Substitutions in a nanobody directed at a Paracoccus sigma factor

Target, a sigma factor from Paracoccus sp. CPCC 101403 (possibly a single domain): MDESVLACVPGLLKHARGFQLDEERAEDLVATTLTWAIDHVDQFDPRFGIENWLVFITDMLACEVLGKPTPAP

Starting nanobody, numbered sequentially along the chain: QVQLQESGGGLEQAGDSLRLSCAASGLTVSDYSMGWFRQAPGKEREFVAYILYNGDRGYYTNSVKGRFTISRDNAKNTVYLQMNSLKPEDTAVYYCARNYDAAIMFNEEGYDYWGQGTQVTVSS

The two are predicted to dock like this:
Amino acid sequence: MDESVLACVPGLLKHARGFQLDEERAEDLVATTLTWAIDHVDQFDPRFGIENWLVFITDMLACEVLGKPTPAP
Amino acid sequence: QVQLQESGGGLEQAGDSLRLSCAASGLTVSDYSMGWFRQAPGKEREFVAYILYNGDRGYYTNSVKGRFTISRDNAKNTVYLQMNSLKPEDTAVYYCARNYDAAIMFNEEGYDYWGQGTQVTVSS
């Protein structure tokens, strides 16, 4: 696993908890995010930035899988 | 019939602001993820900004982050791109598009309906 990705994990967990998830569900969401990112890494655009892409995937999965809307700005 | 119509482009000076609009008909903008792309002369169309369905958070390419804001107004069925602190390198035709597959959000092939584009020109 890329060290850049691992460095994002604490922030992703904090972000995932913002969806009103208990710790186990937040950890599952982050794990699913990382799996999804690995599966689609060939579609990643570096001009977007890896941290921003992982946050986007987390939001997308929360919306599609858990029925959670993305937070208002 | 689905239509997307961009408007609001023009000639600006570096440092100026401009708001682009993408008016939709035949689709409800809150039901679909939407994106903005741009194409400078002689270049491929590139991703600029994205907004997920059922949400208000925008996602941006690094070169515009902090300067551009994507938003939508569901009552007007319109998506916006607010462009602040414009630079000459922002010069391009700007297109809005409907995304059908988030896995390919950065690639134009992930979008099934496109507007005709609006020209933004930024001089130094």

All structures and binding effects described here were computed, and none was measured.

Step 1. Computationally, the binder carrying Tyr53Lys + Phe106His bound far less favorably than the starting design. In CDR2, Lys53 exchanged packing on target Cys63 and Glu64 for a salt bridge to Glu64. In CDR3, His106 hydrogen-bonded to the target's Gln43 backbone but lost phenylalanine's contacts with Phe44 and Trp53. The polar gains apparently could not replace the lost packing.

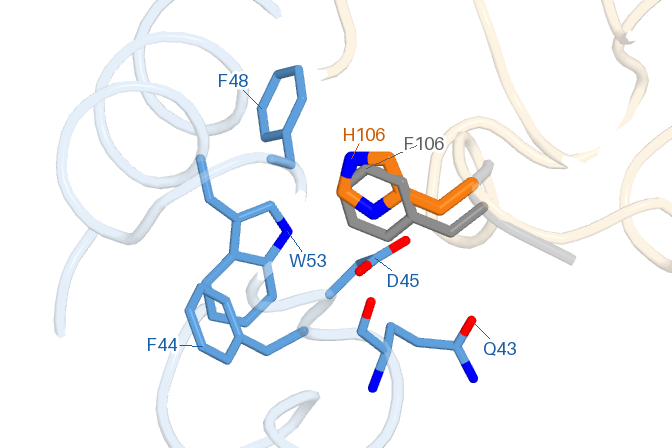
Phe106His near target Phe44, Phe48 and Trp53, with the old side chain gray, the new one orange and target residues blue. Here and below, any dashes link polar atoms that lie close in one sampled model; a bond that most other predictions lack is treated as absent in the text.

Step 2. Once Ala102Pro was introduced into CDR3, predicted binding weakened. Proline still rested on target Met60, but binder Leu52 lost Met60 and Thr70, and binder Asp56 lost its backbone hydrogen bond to Thr70. The rigid ring may have shifted how neighboring CDR2 sat.

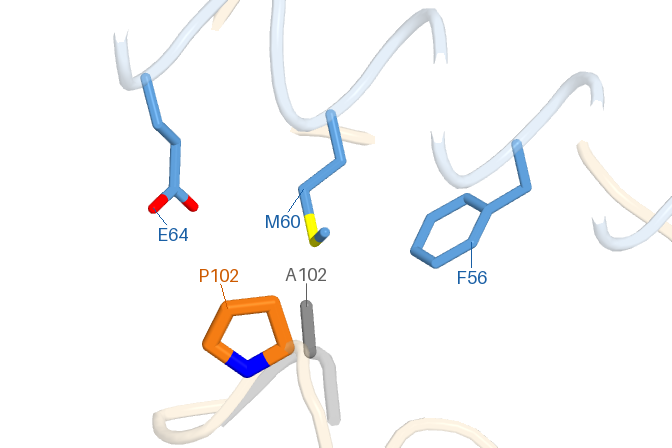
Ala102Pro with target Phe56, Met60 and Glu64.

Step 3. Per the model, Arg57Lys enhanced recognition of the target, and it entered the running best. Both residues formed a salt bridge from CDR2 to target Asp59, so the contacts did not explain the gain.

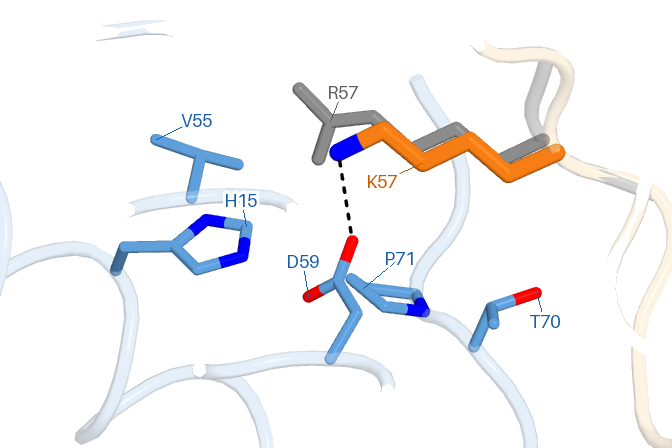
Arg57Lys with target Asp59, Thr70 and Pro71.

Step 4. Tyr50Leu + Tyr53Phe rendered the binder far less potent in predicted binding, and it could no longer be placed reliably on the target. Binder Tyr50 had lain against target Phe56, and Tyr53 against Cys63 and Glu64. Loss of the first residue's ring or the second's hydroxyl could have been responsible.

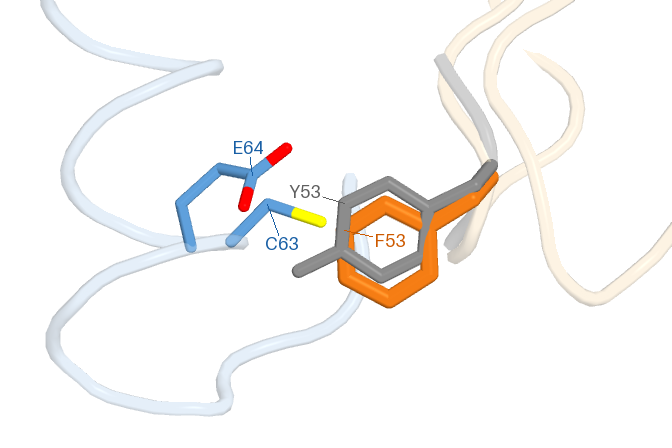
Tyr53Phe with target Cys63 and Glu64.

Step 5. For Leu52Pro + Gly55Gln, the computed call was that binding fell sharply. Binder Leu52 had spanned target Phe56, Asp59, Met60 and Thr70, whereas proline held no stable contact. Gln55 reached target Cys63, but binder Tyr53 lost that residue and Ala102 lost Met60. Both substitutions restrict the backbone and may have distorted CDR2.

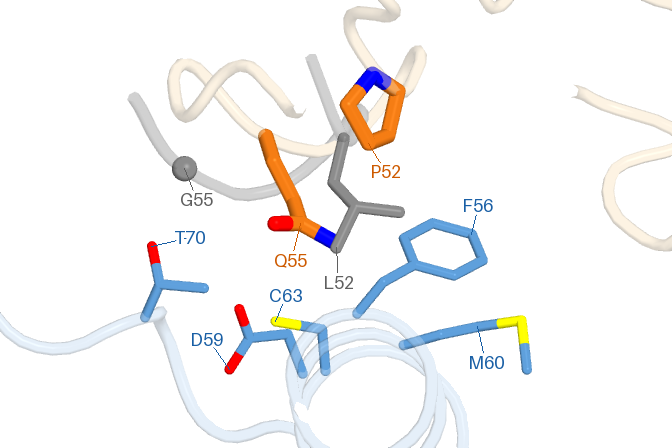
Leu52Pro + Gly55Gln with target Phe56, Met60, Cys63 and Thr70.

Step 6. Tyr50Asp + Phe106Leu was predicted to leave the binder far less potent than the running best. Asp50 no longer engaged target Phe56, and Leu106 kept Phe48 while losing Phe44, Asp45 and Trp53. A carboxylate and a smaller aliphatic group were probably poor partners for this aromatic surface.

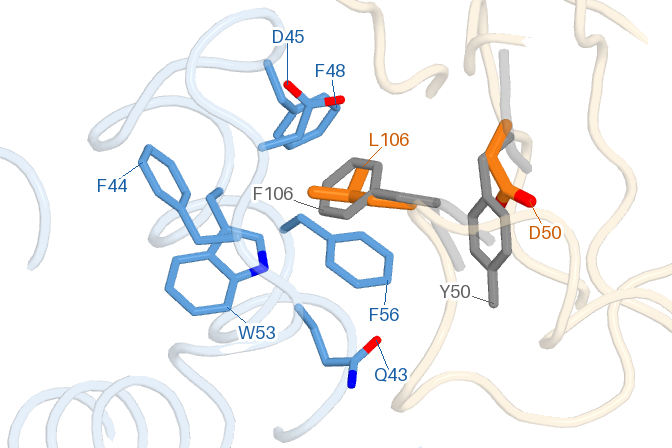
Phe106Leu + Tyr50Asp with target Phe44, Phe48, Trp53 and Phe56.

Step 7. In the calculations, the binder carrying Asn54Leu + Ala103Phe compared very unfavorably with the running best. Leu54 kept target Cys63 and added Pro69, while Phe103 kept Trp36 and traded His40 for Met60, Leu61 and Glu64. Despite these additions, binder Leu52 lost target Phe56, suggesting that the extra bulk disturbed the central packing.

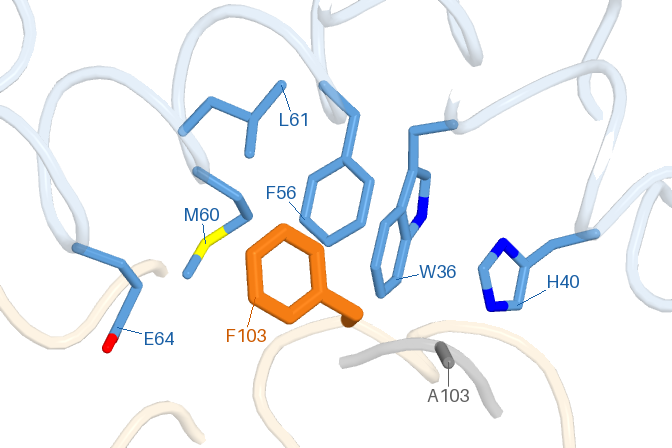
Ala103Phe with target Trp36, His40, Met60 and Glu64.

Step 8. With Tyr59Leu + Ile104Leu in place, the modelled binder became much weaker and had no dependable binding orientation. Tyr59, in CDR2, had packed against target Phe48, Phe56 and Asp59 and hydrogen-bonded to Asp59. Ile104, in CDR3, had only grazed target Gln43, making the tyrosine the likelier loss.

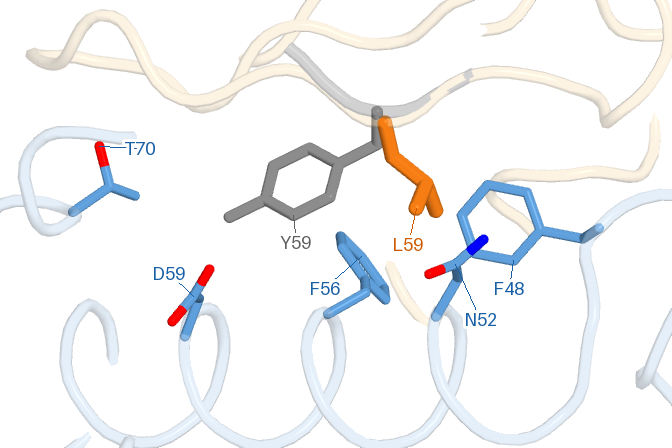
Tyr59Leu, overlaid on the earlier pose, with target Phe48, Phe56 and Asp59.

Step 9. According to the model, Tyr59Asn + Met105Leu severely impaired recognition, and the pose was again uncertain. Binder Tyr59 and CDR3 Met105 had both contacted target Phe48 and Phe56. Short asparagine and branched leucine probably could not cover those rings in the same way.

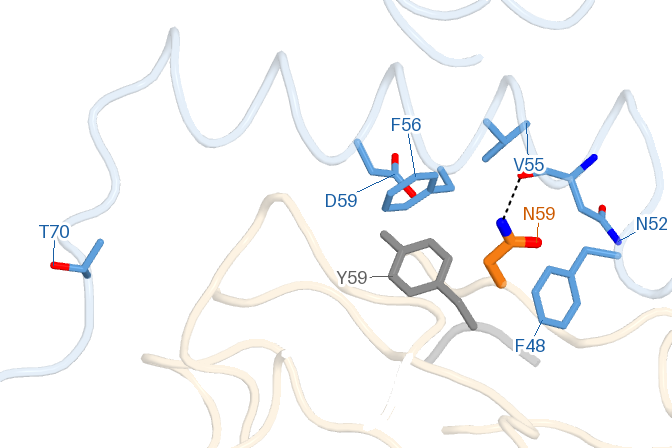
Tyr59Asn with target Phe48, Phe56 and Asp59.

Step 10. Tyr53His + Ile104Ser made the binder more potent in predicted binding, and both joined the running best. Ser104 hydrogen-bonded to target Gln43, which isoleucine had scarcely reached. His53 only brushed target Glu64, giving up the tyrosine's packing, and binder Ala102 lost Met60. Serine's polar pairing was a plausible source of the gain but was not tested alone.

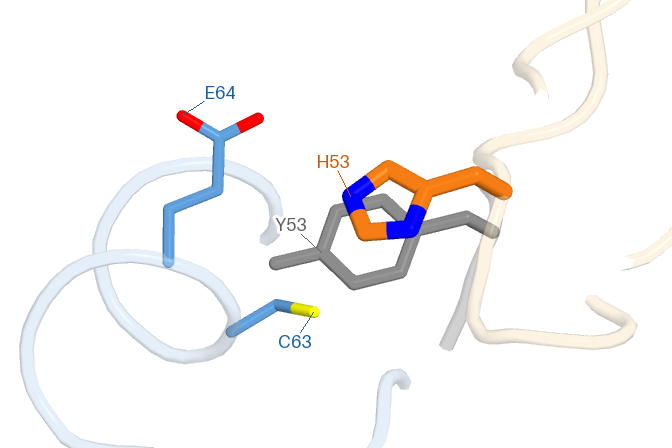
Tyr53His with target Cys63 and Glu64.

Step 11. The call for Tyr32Ser + His53Tyr was that predicted binding rose, and both were carried forward. The restored Tyr53 packed on target Glu64, while binder Asn54 gained Cys63, Pro69 and a backbone-to-backbone hydrogen bond with Thr70. Neither residue at CDR1 position 32 made lasting target contact, so any effect there was presumably indirect.

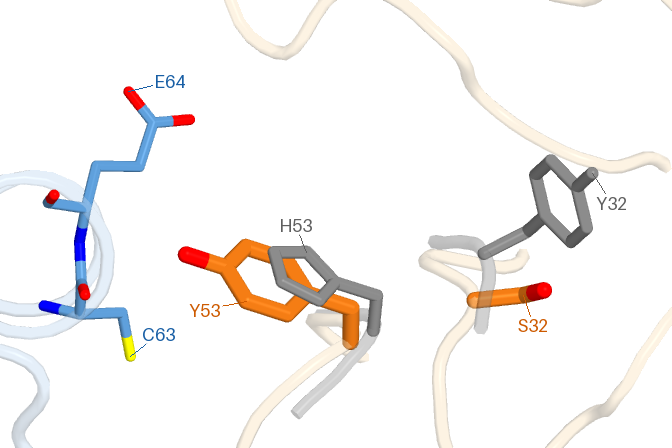
His53Tyr + Tyr32Ser with target Cys63 and Glu64.

Step 12. Relative to the running best, Tyr50Phe + Leu52Tyr was expected to lower binding potency. Phe50 preserved the contact with target Phe56, but Tyr52 lost it. Binder Tyr53 also lost Glu64, and binder Asp56 and Lys57 lost their backbone hydrogen bonds to Thr70, suggesting that the larger residue at 52 displaced CDR2.

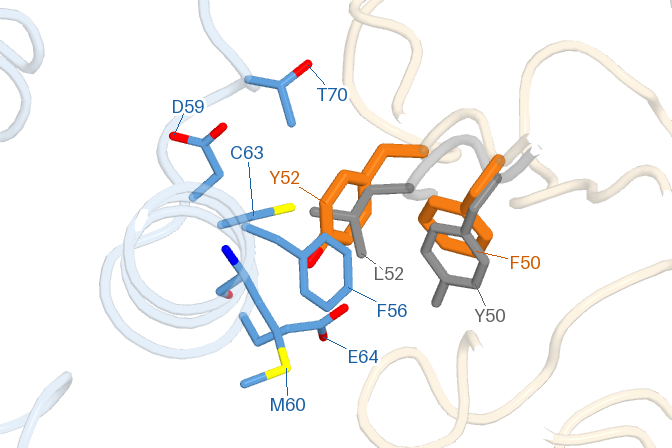
Leu52Tyr + Tyr50Phe with target Phe56, Met60 and Thr70.

Step 13. The binder carrying Tyr50Phe + Tyr59Leu was computed to bind far less favorably, with no trustworthy pose. Phe50 had retained target Phe56 in step 12, whereas Leu59 had accompanied the same uncertainty in step 8. This pointed to the loss of Tyr59's ring and its hydrogen bond to target Asp59.

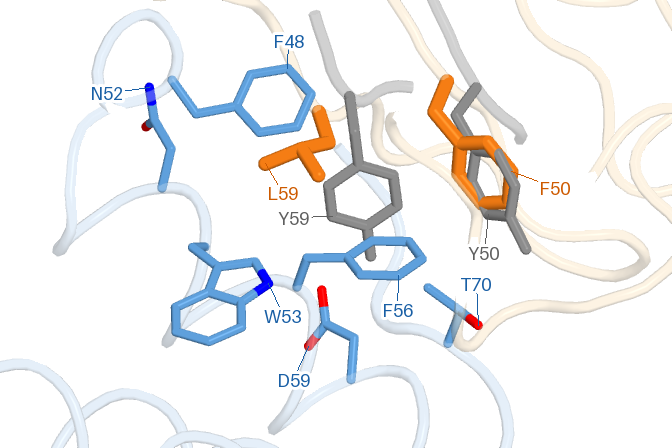
Tyr59Leu + Tyr50Phe with target Phe48, Phe56 and Asp59.

Step 14. After Lys57Phe + Ala103His was introduced, predicted binding became much weaker. Uncharged Phe57 lost the salt bridge to target Asp59 and the backbone hydrogen bond to Thr70, and binder Asp56 also let go of Thr70. His103 kept target Trp36 but not His40, so either site could have contributed.

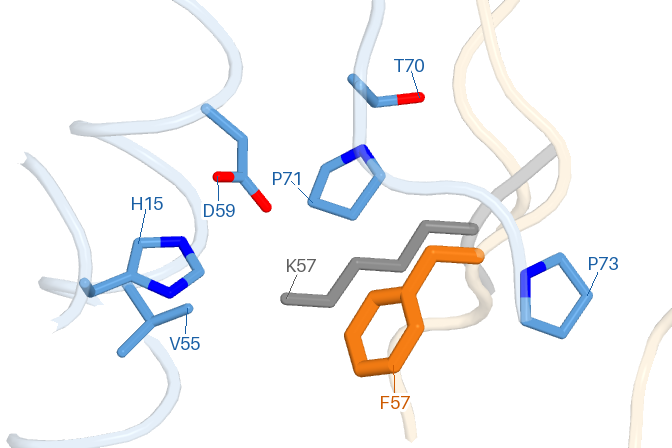
Lys57Phe with target Asp59, Pro71 and Pro73.

Step 15. In the model, Leu52Tyr + Gly55Leu impaired recognition. Tyr52 kept target Phe56 and Met60 but lost Cys63 and Thr70, while Leu55 packed on Asp59 and Cys63. Binder Asn54 gained target Lys68 but lost Pro69 and its backbone pairing with Thr70. As in step 12, added bulk seemed to unsettle CDR2.

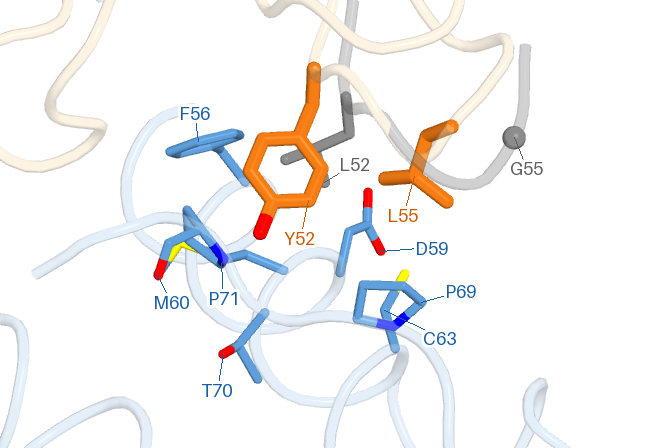
Leu52Tyr + Gly55Leu with target Phe56, Met60, Cys63 and Thr70.

Step 16. Leu52Val + Met105Ile left the binder far less potent by prediction. Val52 retained only target Thr70, losing Phe56, Met60 and Cys63, and Ile105 kept Phe56 but lost Phe48. Both β-branched replacements probably lacked the reach to fill the hydrophobic center of the interface.

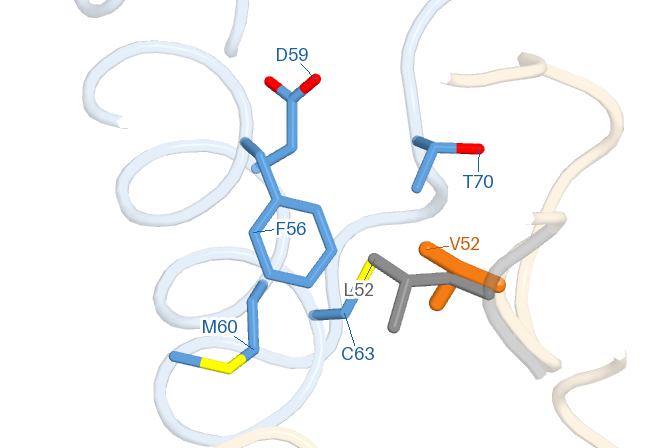
Leu52Val with target Phe56, Met60, Cys63 and Thr70.

Step 17. For Tyr59Gln, the model's call was a steep drop in binding, with a changed pose. Gln59 hydrogen-bonded to target Asn52 and packed on Val55, abandoning Phe48, Phe56 and Asp59. This single substitution isolated the importance of binder Tyr59, whose combined ring and hydroxyl evidently helped set the orientation.

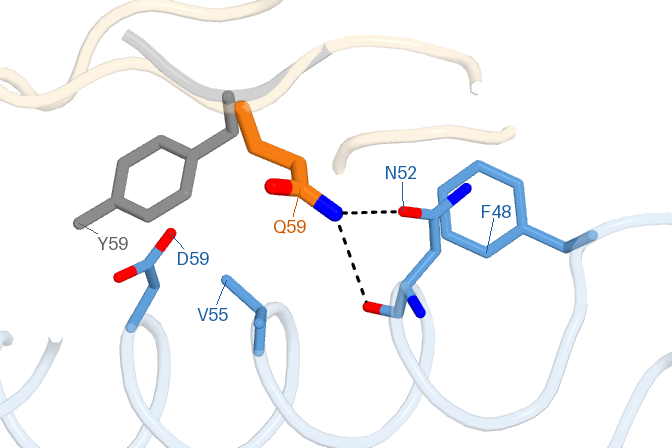
Tyr59Gln, with the old binder overlaid on the new pose, near target Phe48, Asn52, Val55 and Asp59.

Step 18. Tyr53Leu + Asn54Ala was expected to render the binder less potent than the running best. Leu53 only skimmed target Cys63 and Glu64. Ala54 gave up asparagine's packing on Cys63 and Pro69 and its hydrogen bonds to the Lys68 backbone and Thr70, probably loosening the hold on the target's terminal loop.

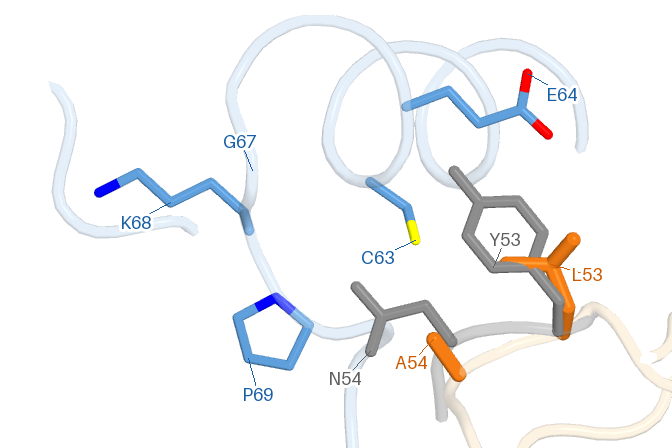
Asn54Ala + Tyr53Leu with target Cys63, Glu64, Lys68 and Pro69.

Step 19. Computationally, the binder carrying Asp56Ser + Lys57Glu bound much less favorably. Both CDR2 positions lost their backbone hydrogen bonds to target Thr70, and Ser56 no longer packed on Pro73. Glu57 replaced the salt bridge with a like charge near target Asp59, a likely source of repulsion.

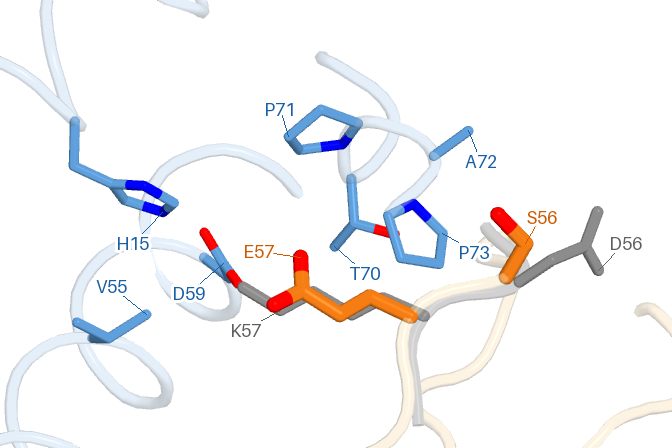
Lys57Glu + Asp56Ser with target Asp59, Thr70 and Pro73.

The best design overall came from step 11 and differed from the start by Tyr32Ser + Arg57Lys + Ile104Ser. Its interface was modelled with confidence, and its predicted binding was far better than that of the start.

Final sequence: QVQLQESGGGLEQAGDSLRLSCAASGLTVSDSSMGWFRQAPGKEREFVAYILYNGDKGYYTNSVKGRFTISRDNAKNTVYLQMNSLKPEDTAVYYCARNYDAASMFNEEGYDYWGQGTQVTVSS

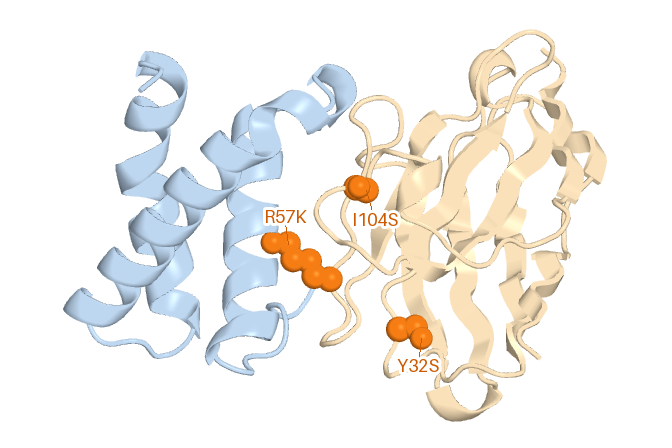
The final complex, with the target pale blue, the binder pale orange and side chains that differ from the start as orange spheres.

The predictions favored a binder that covered the target's hydrophobic surface around Phe48, Trp53, Phe56 and Met60 with closely fitted side chains. On the binder, this meant tyrosine at 59, aromatic rings at 50 and 106, leucine at 52, methionine at 105 and alanines at 102 and 103. Only Tyr59 and Ala102 among these were varied alone, so the other preferences were inferred from paired substitutions.

Around that center, the predictions favored a positive charge at binder position 57 facing target Asp59, preferably lysine, and binder Tyr53 against target Glu64. Binder Asn54, Asp56 and Lys57 held the target's loop around Thr70 through backbone hydrogen bonds. Framework Glu46, Phe47 and Asn62 engaged target Arg47 and Phe48 but were never varied. Serine suited binder position 104, although its hydrogen bond to target Gln43 was not among the final interface contacts.

The changes to avoid, on these predictions, were replacing binder Tyr59, removing the ring at 50 or the positive charge at 57, resizing Leu52, enlarging Gly55 or Ala103, and placing proline at 52 or 102. New contacts generally did not compensate for disturbing the central packing or the hold on target Thr70.